The target is a DinB-like domain-containing protein from Bacteroidota: MDHATKAGIVAELISLLTQANAHVTFADACADLTAAQWNQRVPEAPYTIWQLAEHVRIAQWDIVEFSLGADHVSPDWPTGYWPADTATADEATWHQTLTQIQTNQQRFIDLLHAPDTDLLAPIPHGDGQTILREAMLLADHAAYHTGEIILLRRLLDAW

The starting design is a 71-residue minibinder: MEYSKDYEALKKMVRSMLKVANSKSQVQIVKEIFGEVAKKLKKENPNFDFSDFEEKKIMSIINRALVFRFQ

The two are predicted to dock like this:
């Protein structure tokens, strides 16, 4: 892949991760909530807004750490990828969840920009995954749960 | 030493089974087999120094397949 083609693909991946293309960003979906709202259980929903955001944080952290180094150990599925069913977040925990998502997103963007990153090479310590696949997974997983967060906000009359 | 050979054979088998797995339930079966066999090998070899890092690394591959490969 030549440098111009790689730069074009990286630009599109970064746009997918950071911009409101077809839908609002994850950050915008989480904006202007109170603790009562992010901890509110909606009837028939299996998780709160904060539990969804924390699940996104854990999954994104896992993807980024896996992409950056061979020493990462992924959590146990499913319990290691979700907070406890009864868990709630105070204001410090809520902001830590959002800040860590933002930090890990930037860590991955820095990986995409690195001159030595080969988007199409299998990650040596993986099971066939490429950096391109991990970039698309970061965006795809976050978008799915962004949609769920917006639906919960609508049901809470908070969107 | 013989435990080390058995554990290496188990890790190789797990990776081969993951290559042919076509569903989340097949990967879950691989996870359960690996967990039970590794536990039994540790119990049968209590004086052997086990490397938890290698076991955790294989379990990470399995868990990432459960989370991200098949939804």
């Amino acid at each position: 892949m030549d440098h111009a083609t790689k730069a074009g693909i990286v630009a599109e991946l970064i746009s997918l991760l950071t911009q409101a293309n077809a839908h609002v960003t994850f950050a915008d979906a989480c904006a202007d909530l109170t603790a009562a709202q992010w901890n509110q259980r909606v009837p028939e929903a299996p998780y709160t807004i904060w539990q969804l955001a924390e699940h996104v944080r854990i999954a994104q952290w896992d993807i980024v750490e896996f992409s950056l180094g061979a020493d990462h150990v992924s959590p146990d599925w499913p319990t290691g990828y979700w907070p406890a069913d009864t868990a709630t977040a105070d204001e410090a925990t809520w902001h830590q969840t959002l800040t860590q998502i933002q930090t890990n997103q930037q860590r991955f963007i820095d990986l995409l920009h690195a001159p030595d990153t080969d988007l199409l090479a299998p990650i040596p310590h993986g099971d066939g995954q490429t950096i391109l696949r991990e970039a698309m997974l970061l965006a795809d997983h976050a978008a799915y749960h962004t949609g769920e967060i917006i639906l919960l906000r609508r049901l809470l009359d908070a969107w | 030493m013989e435990y080390s050979k058995d554990y290496e054979a188990l890790k190789k088998m797990v990776r081969s089974m993951l290559k042919v797995a076509n569903s989340k339930s097949q990967v879950q079966i691989v996870k359960e087999i690996f967990g039970e066999v590794a536990k039994k090998l540790k119990k049968e070899n209590p004086n052997f120094d086990f490397s938890d890092f290698e076991e955790k690394k294989i379990m990470s591959i399995i868990n990432r397949a459960l989370v991200f490969r098949f939804q």

The site on the target combines helices and loops. The helices supply nonpolar and aromatic residues such as I63, F66, Y81 and L137, along with acidic D62 and E134. The loops supply the stretch from A70 to W77, plus W82, H125, G126 and D127.

All structures and binding effects here are computed predictions, not experimental findings. Each candidate adds mutations to the baseline, the best binder so far. The first baseline is the starting design, which has no reliably predicted position on the target.

## Candidate 1: R64K

R64 sits in the binder's third helix, with no assignable contacts. Is the R64K variant a poorer binder than the baseline?

Yes, it is predicted to be poorer. Lysine keeps the positive charge, but the binder's placement stays uncertain, so contacts cannot explain the drop.

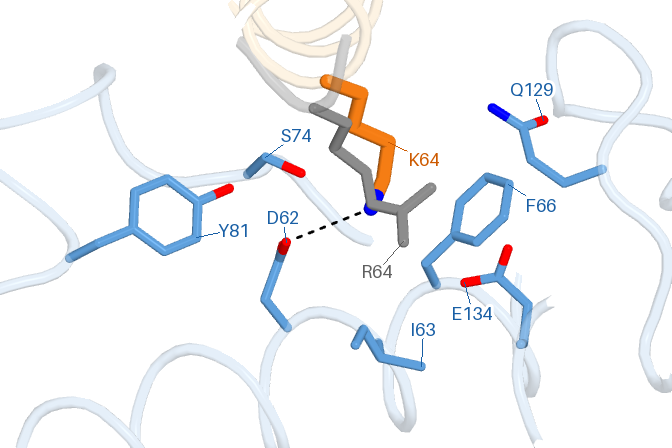
R64K is shown with target D62, F66 and E134, with the old side chain gray, the new one orange and target residues blue. Each close-up shows one of several predicted models, with close polar atoms joined by dashes; the text counts only contacts that most of the models share.

## Candidate 2: R64K/F68I

This pair also trades an aromatic ring in helix 3 for a branched side chain. Neither old residue has known partners. Should R64K/F68I be a priority to make?

No, predicted binding falls. The variant finds no dependable placement, and the effect of F68I is not tested alone.

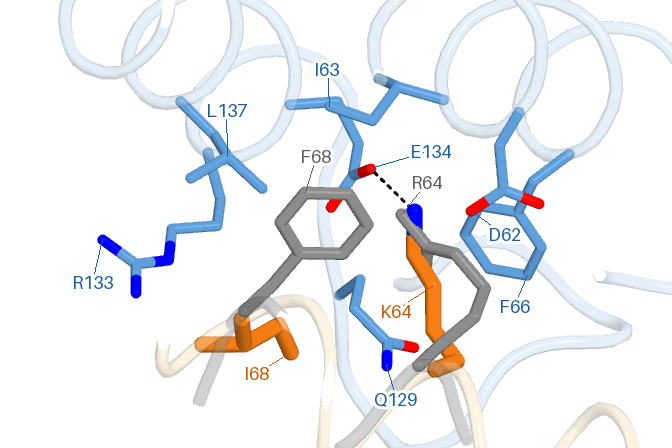
R64K/F68I is shown with target D62, I63, E134 and L137.

## Candidate 3: G35A/V67D/F68K

G35 in helix 2 gains a methyl group, while nonpolar V67 and F68 in helix 3 become charged. Their original contacts are unknown. Is binding tighter, looser or the same?

Looser, by prediction, and placement remains unclear. Losing nonpolar surface may hurt, but no single mutation can be blamed.

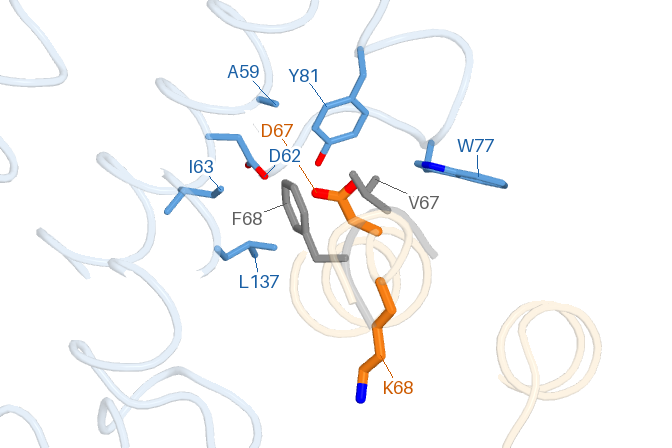
V67D and F68K are shown with target I63, W77, Y81 and L137.

## Candidate 4: S60Q/N63D/R64E

These mutations make helix 3 more negative at positions with no established partners. Does the variant bind less well than the baseline?

Yes, it is expected to. Repulsion from the acidic site is plausible, though there is no trustworthy complex to confirm it.

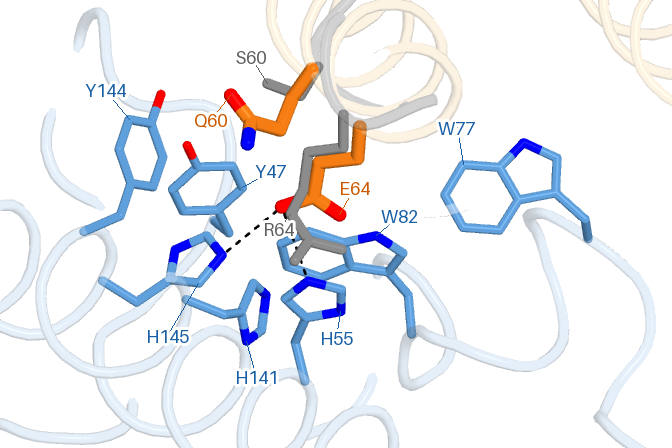
S60Q and R64E are shown with target H55, W77 and H141, with the old binder overlaid on the new pose.

## Candidate 5: S60L

Small, polar S60 in helix 3, whose contacts are undefined, becomes a larger, nonpolar leucine. Does S60L deserve priority?

No, computed binding falls. The docking remains too uncertain to suggest why.

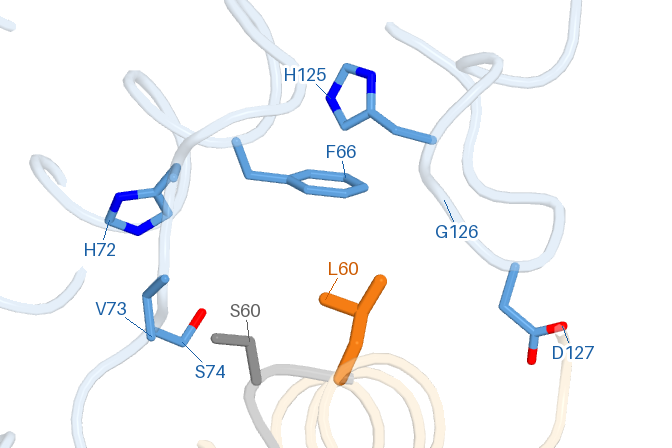
S60L is shown with target F66, V73, S74 and H125.

## Candidate 6: S60Y/R64M

Helix 3 gains a ring and loses a positive charge, at positions without known contacts. What is the verdict: tighter, looser or unchanged?

The prediction is looser. With no settled complex, the effects of bulk and charge cannot be separated.

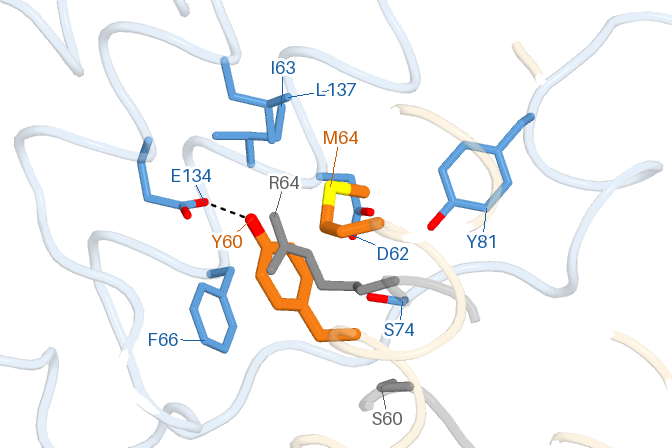
S60Y/R64M is shown with target D62, F66, S74 and E134.

## Candidate 7: S60L/R69Y

S60 and R69 in helix 3, neither with an identifiable partner, become more hydrophobic. Is this a poorer binder than the baseline?

Yes, in the prediction. The added hydrophobicity does not give the binder a clear place to sit.

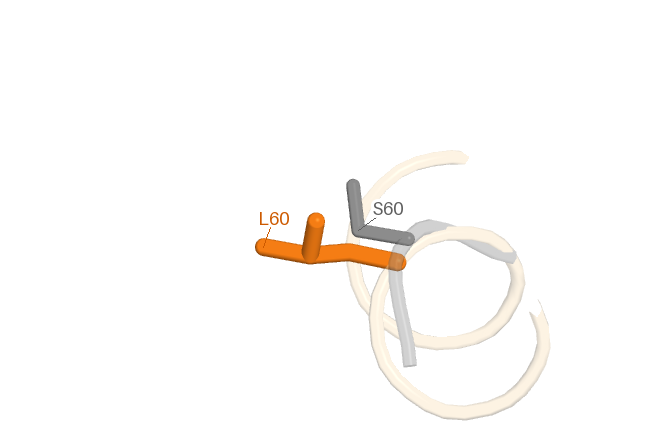
S60L is shown with the old binder overlaid on the new pose and no target residue close enough to draw.

## Candidate 8: K56S/I61R/V67I

These helix 3 mutations move a positive charge from position 56 to 61 and slightly enlarge residue 67. The old contacts are unresolved. Should this candidate move up the queue?

No, modelled binding weakens. Its placement is also unresolved, leaving the cause open.

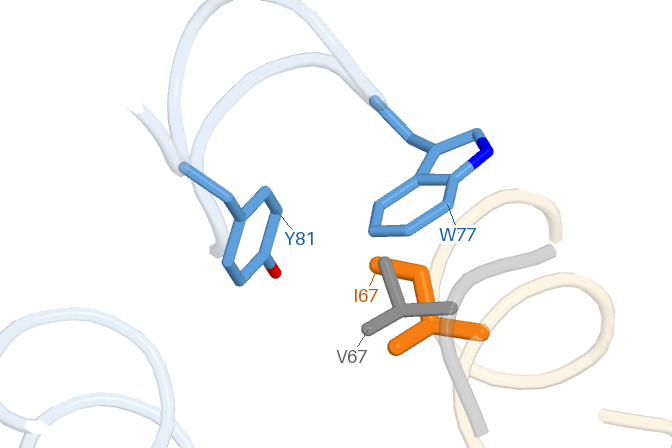
V67I is shown with target W77 and Y81.

## Candidate 9: R69L

Leucine replaces charged R69 in helix 3, which has no known partner. Does binding tighten, loosen or hold?

It is predicted to loosen. No reliable interface emerges to account for this.

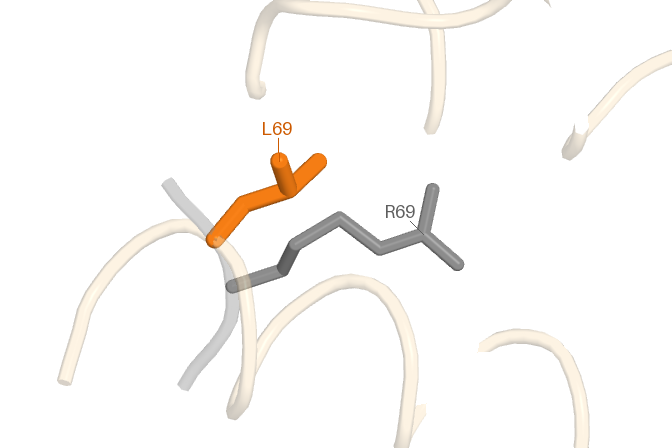
R69L is shown with the old binder overlaid on the new pose and no target residue within drawing range.

## Candidate 10: K24P/F68R

K24 in helix 2 becomes backbone-restricting proline, and F68 in helix 3 becomes charged. Neither has assignable contacts. Is the result a poorer binder?

Yes, it is computed to be poorer, again without a clear placement to explain why. The starting design remains the baseline.

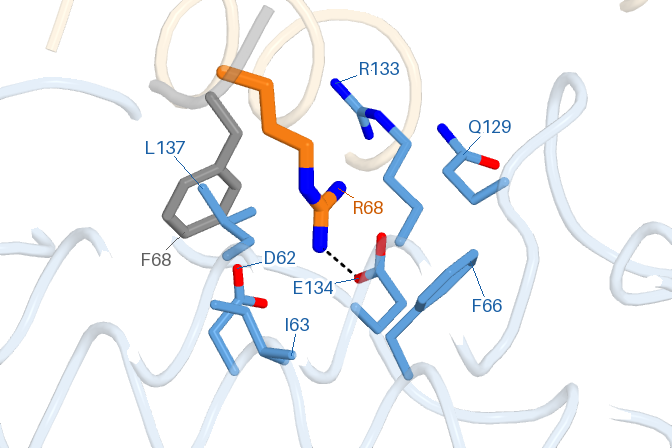
F68R is shown with target D62, I63, E134 and L137.

## Candidate 11: Q26E/F53Y

Q26 in helix 2 becomes acidic, and F53 in helix 3 gains a hydroxyl. Their earlier contacts are unknown. Is Q26E/F53Y worth prioritizing?

Yes, predicted binding rises, and both mutations enter the baseline. The binder now has a defined position, although E26 makes no lasting target contact and Y53 only grazes target A70, D71 and V73. Such light contact does not readily explain the gain.

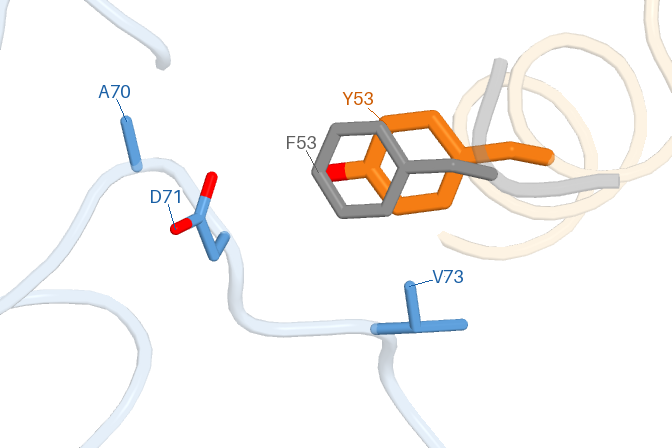
F53Y is shown with target A70, D71 and V73.

## Candidate 12: K57R/S60Q

In helix 3, K57 hydrogen-bonds to the backbone of target A70 and H72. S60 rests against target S74 and bonds to its backbone. Is K57R/S60Q tighter, looser or the same?

Looser, as modelled. The old contacts survive, R57 reaches target H125, and Q60 adds a hydrogen bond to target S74. Elsewhere, binder K24 meets target W77, but binder R64 and Q71 lose their packing against target S74 and W77, respectively. The longer side chains may shift the helix, so that local gains carry a wider cost.

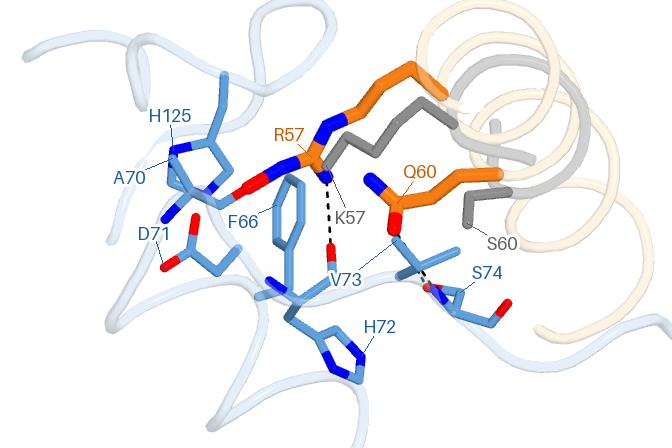
K57R/S60Q is shown with target A70, H72, S74 and H125.

## Candidate 13: Y53F

Y53, which brushes target A70, D71 and V73, loses its hydroxyl. Is this reversion a poorer binder than the baseline?

Yes, it is predicted to be far poorer, and the defined placement disappears. Q26E alone is therefore insufficient. The hydroxyl appears important in this particular sequence, though its faint contacts do not show why.

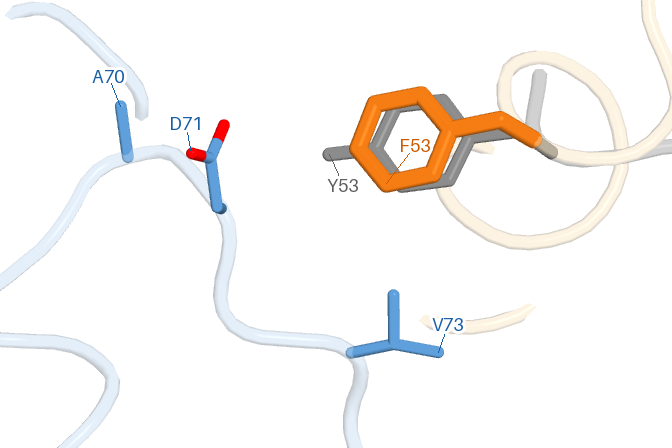
Y53F is shown with target A70, D71 and V73.

## Candidate 14: Q71G

The binder's terminal Q71 hydrogen-bonds to target H55, H141 and H145 and lies against target H55 and W77. Should Q71G, which removes that side chain, get priority?

Yes, computed binding improves, and Q71G joins the baseline. The G71 backbone hydrogen-bonds to target W77 and W82, while binder K24 and Q28 settle against target W77. A small, flexible end may let the binder fit better around that tryptophan.

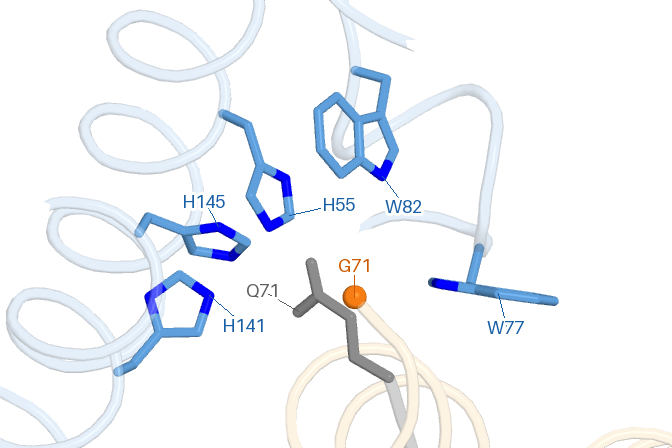
Q71G is shown with target H55, W77, W82, H141 and H145.

## Candidate 15: K19A/F48L/Y53F

K19 in helix 1 and F48 in a loop make no persistent target contact. Y53 now hydrogen-bonds to the backbone of target A70. Does K19A/F48L/Y53F bind more tightly, more loosely or equally?

More tightly, by prediction, and all three mutations are kept. F53 packs against target D71 and V73, while A19 and L48 still lack steady contacts. Since Y53F was very costly earlier, its effect seems to depend on the surrounding sequence. None of the three can be credited alone.

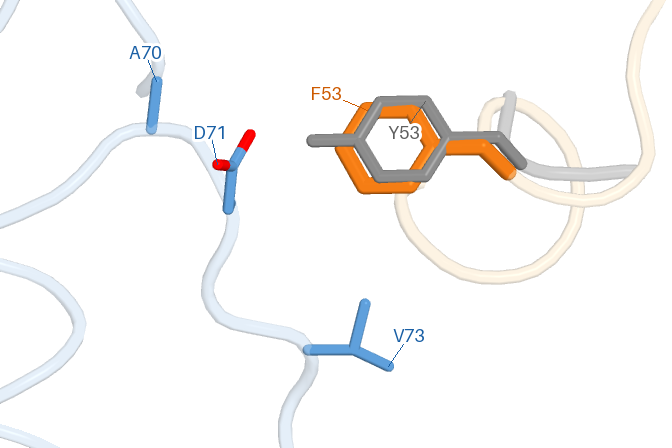
Y53F is shown beside target A70, D71 and V73.

## Candidate 16: R15K/L41Y

R15 in helix 1 lies against target D127 and forms a salt bridge with it. L41 in helix 2 has no regular target partner. Is R15K/L41Y a poorer binder?

No, it is predicted to be about equivalent, and the baseline stays. K15 still touches target D127, with a hydrogen bond to its backbone replacing the salt bridge, possibly an even trade. Y41 gains no stable contact.

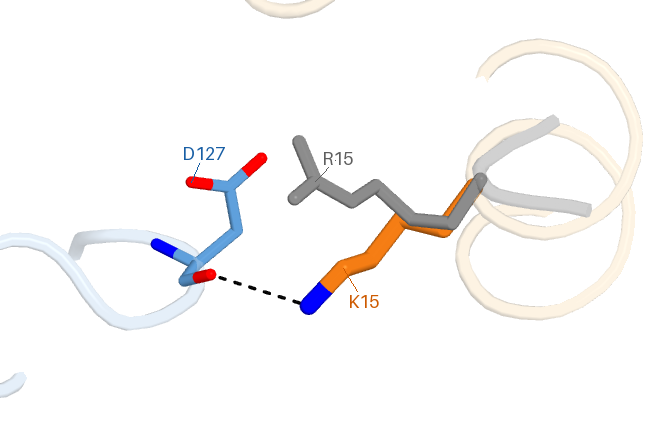
R15K is shown with target D127.

## Candidate 17: R64N

R64 in helix 3 forms salt bridges with target D62 and E134 and leans on target F66 and S74. Should R64N be high on the list to make?

No, predicted binding falls sharply, and the binder loses its defined position. Short, neutral asparagine probably lacks both the reach and the charge to engage those acids. Lysine also lowered predicted binding in the starting design, hinting that charge alone is not enough.

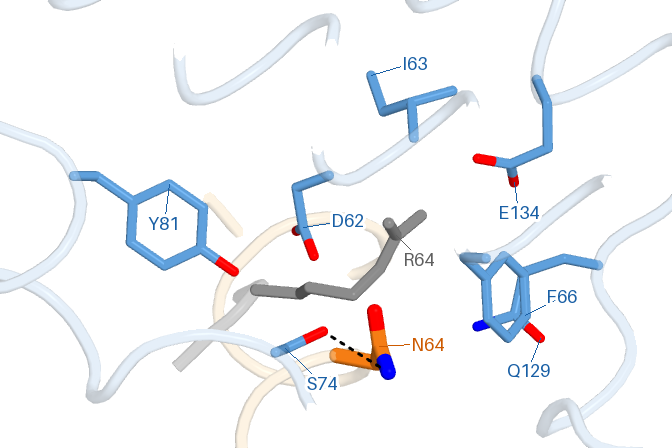
R64N is shown with target D62, F66, S74 and E134.

## Candidate 18: M1F/R15K

M1, in the binder's opening loop, has no consistent target contact, while R15 packs and pairs its charge with target D127. Is M1F/R15K tighter, looser or the same?

Tighter, according to the prediction, and both mutations are kept. F1 rests on target A70 and H125, binder Y3 gains packing against target H125, and K15 touches target D127 and bonds to its backbone. The new ring is a plausible source of the gain, since R15K/L41Y changed little, but neither mutation is tested alone.

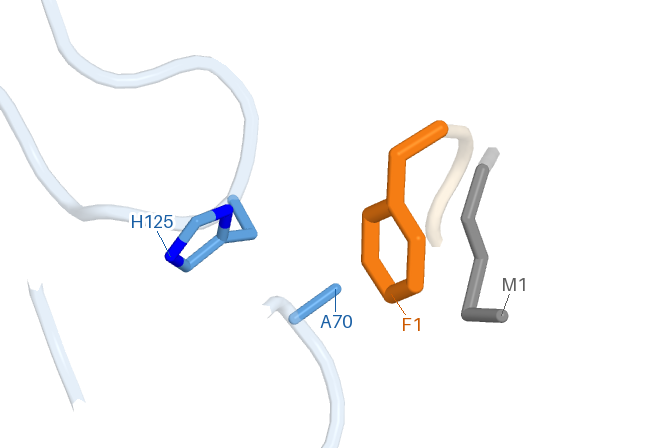
M1F is shown with target A70 and H125.

## What this target wants

Candidate 18 is the best design overall and is predicted to bind far better than the start. It carries M1F/R15K/K19A/Q26E/F48L/Q71G, with position 53 back at phenylalanine.

Its sequence is: FEYSKDYEALKKMVKSMLAVANSKSEVQIVKEIFGEVAKKLKKENPNLDFSDFEEKKIMSIINRALVFRFG

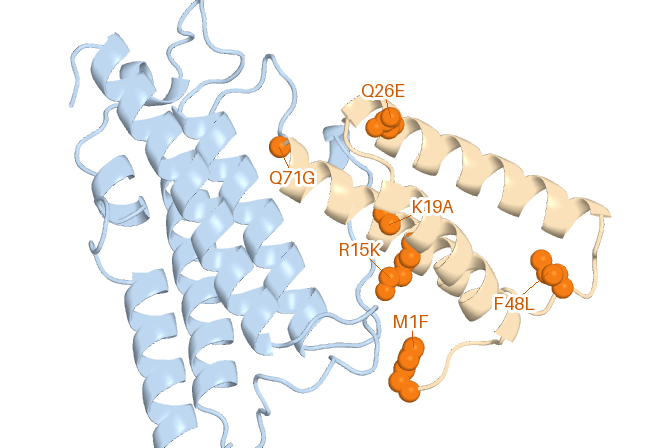
The final complex is shown with the target pale blue, the binder pale orange and side chains that differ from the start as orange spheres.

The predictions favor an interface built on the binder's third helix, with arginine at 64 reaching target D62 and E134. Nonpolar side chains follow it: L66 and V67 cover target W77, V67 also meets target Y81, and F68 lies against target A59, I63, L137 and H141. Polar K57, S60 and N63 hydrogen-bond to the backbone of the target's A70 to W77 loop. Position 53 holds an aromatic ring, with the choice of tyrosine or phenylalanine depending on context.

Around that helix, the favored design has glycine at 71, K24 and Q28 against target W77, and K31 paired with target D76. Aromatic residues at 1 and 3 meet target H125, and lysine or arginine at 15 suits target D127.

The predictions argue most clearly against replacing R64. More tentatively, since the evidence comes from combined mutations or uncertain placements, they discourage enlarging S60, putting charges at 67 and 68, or making helix 3 more acidic.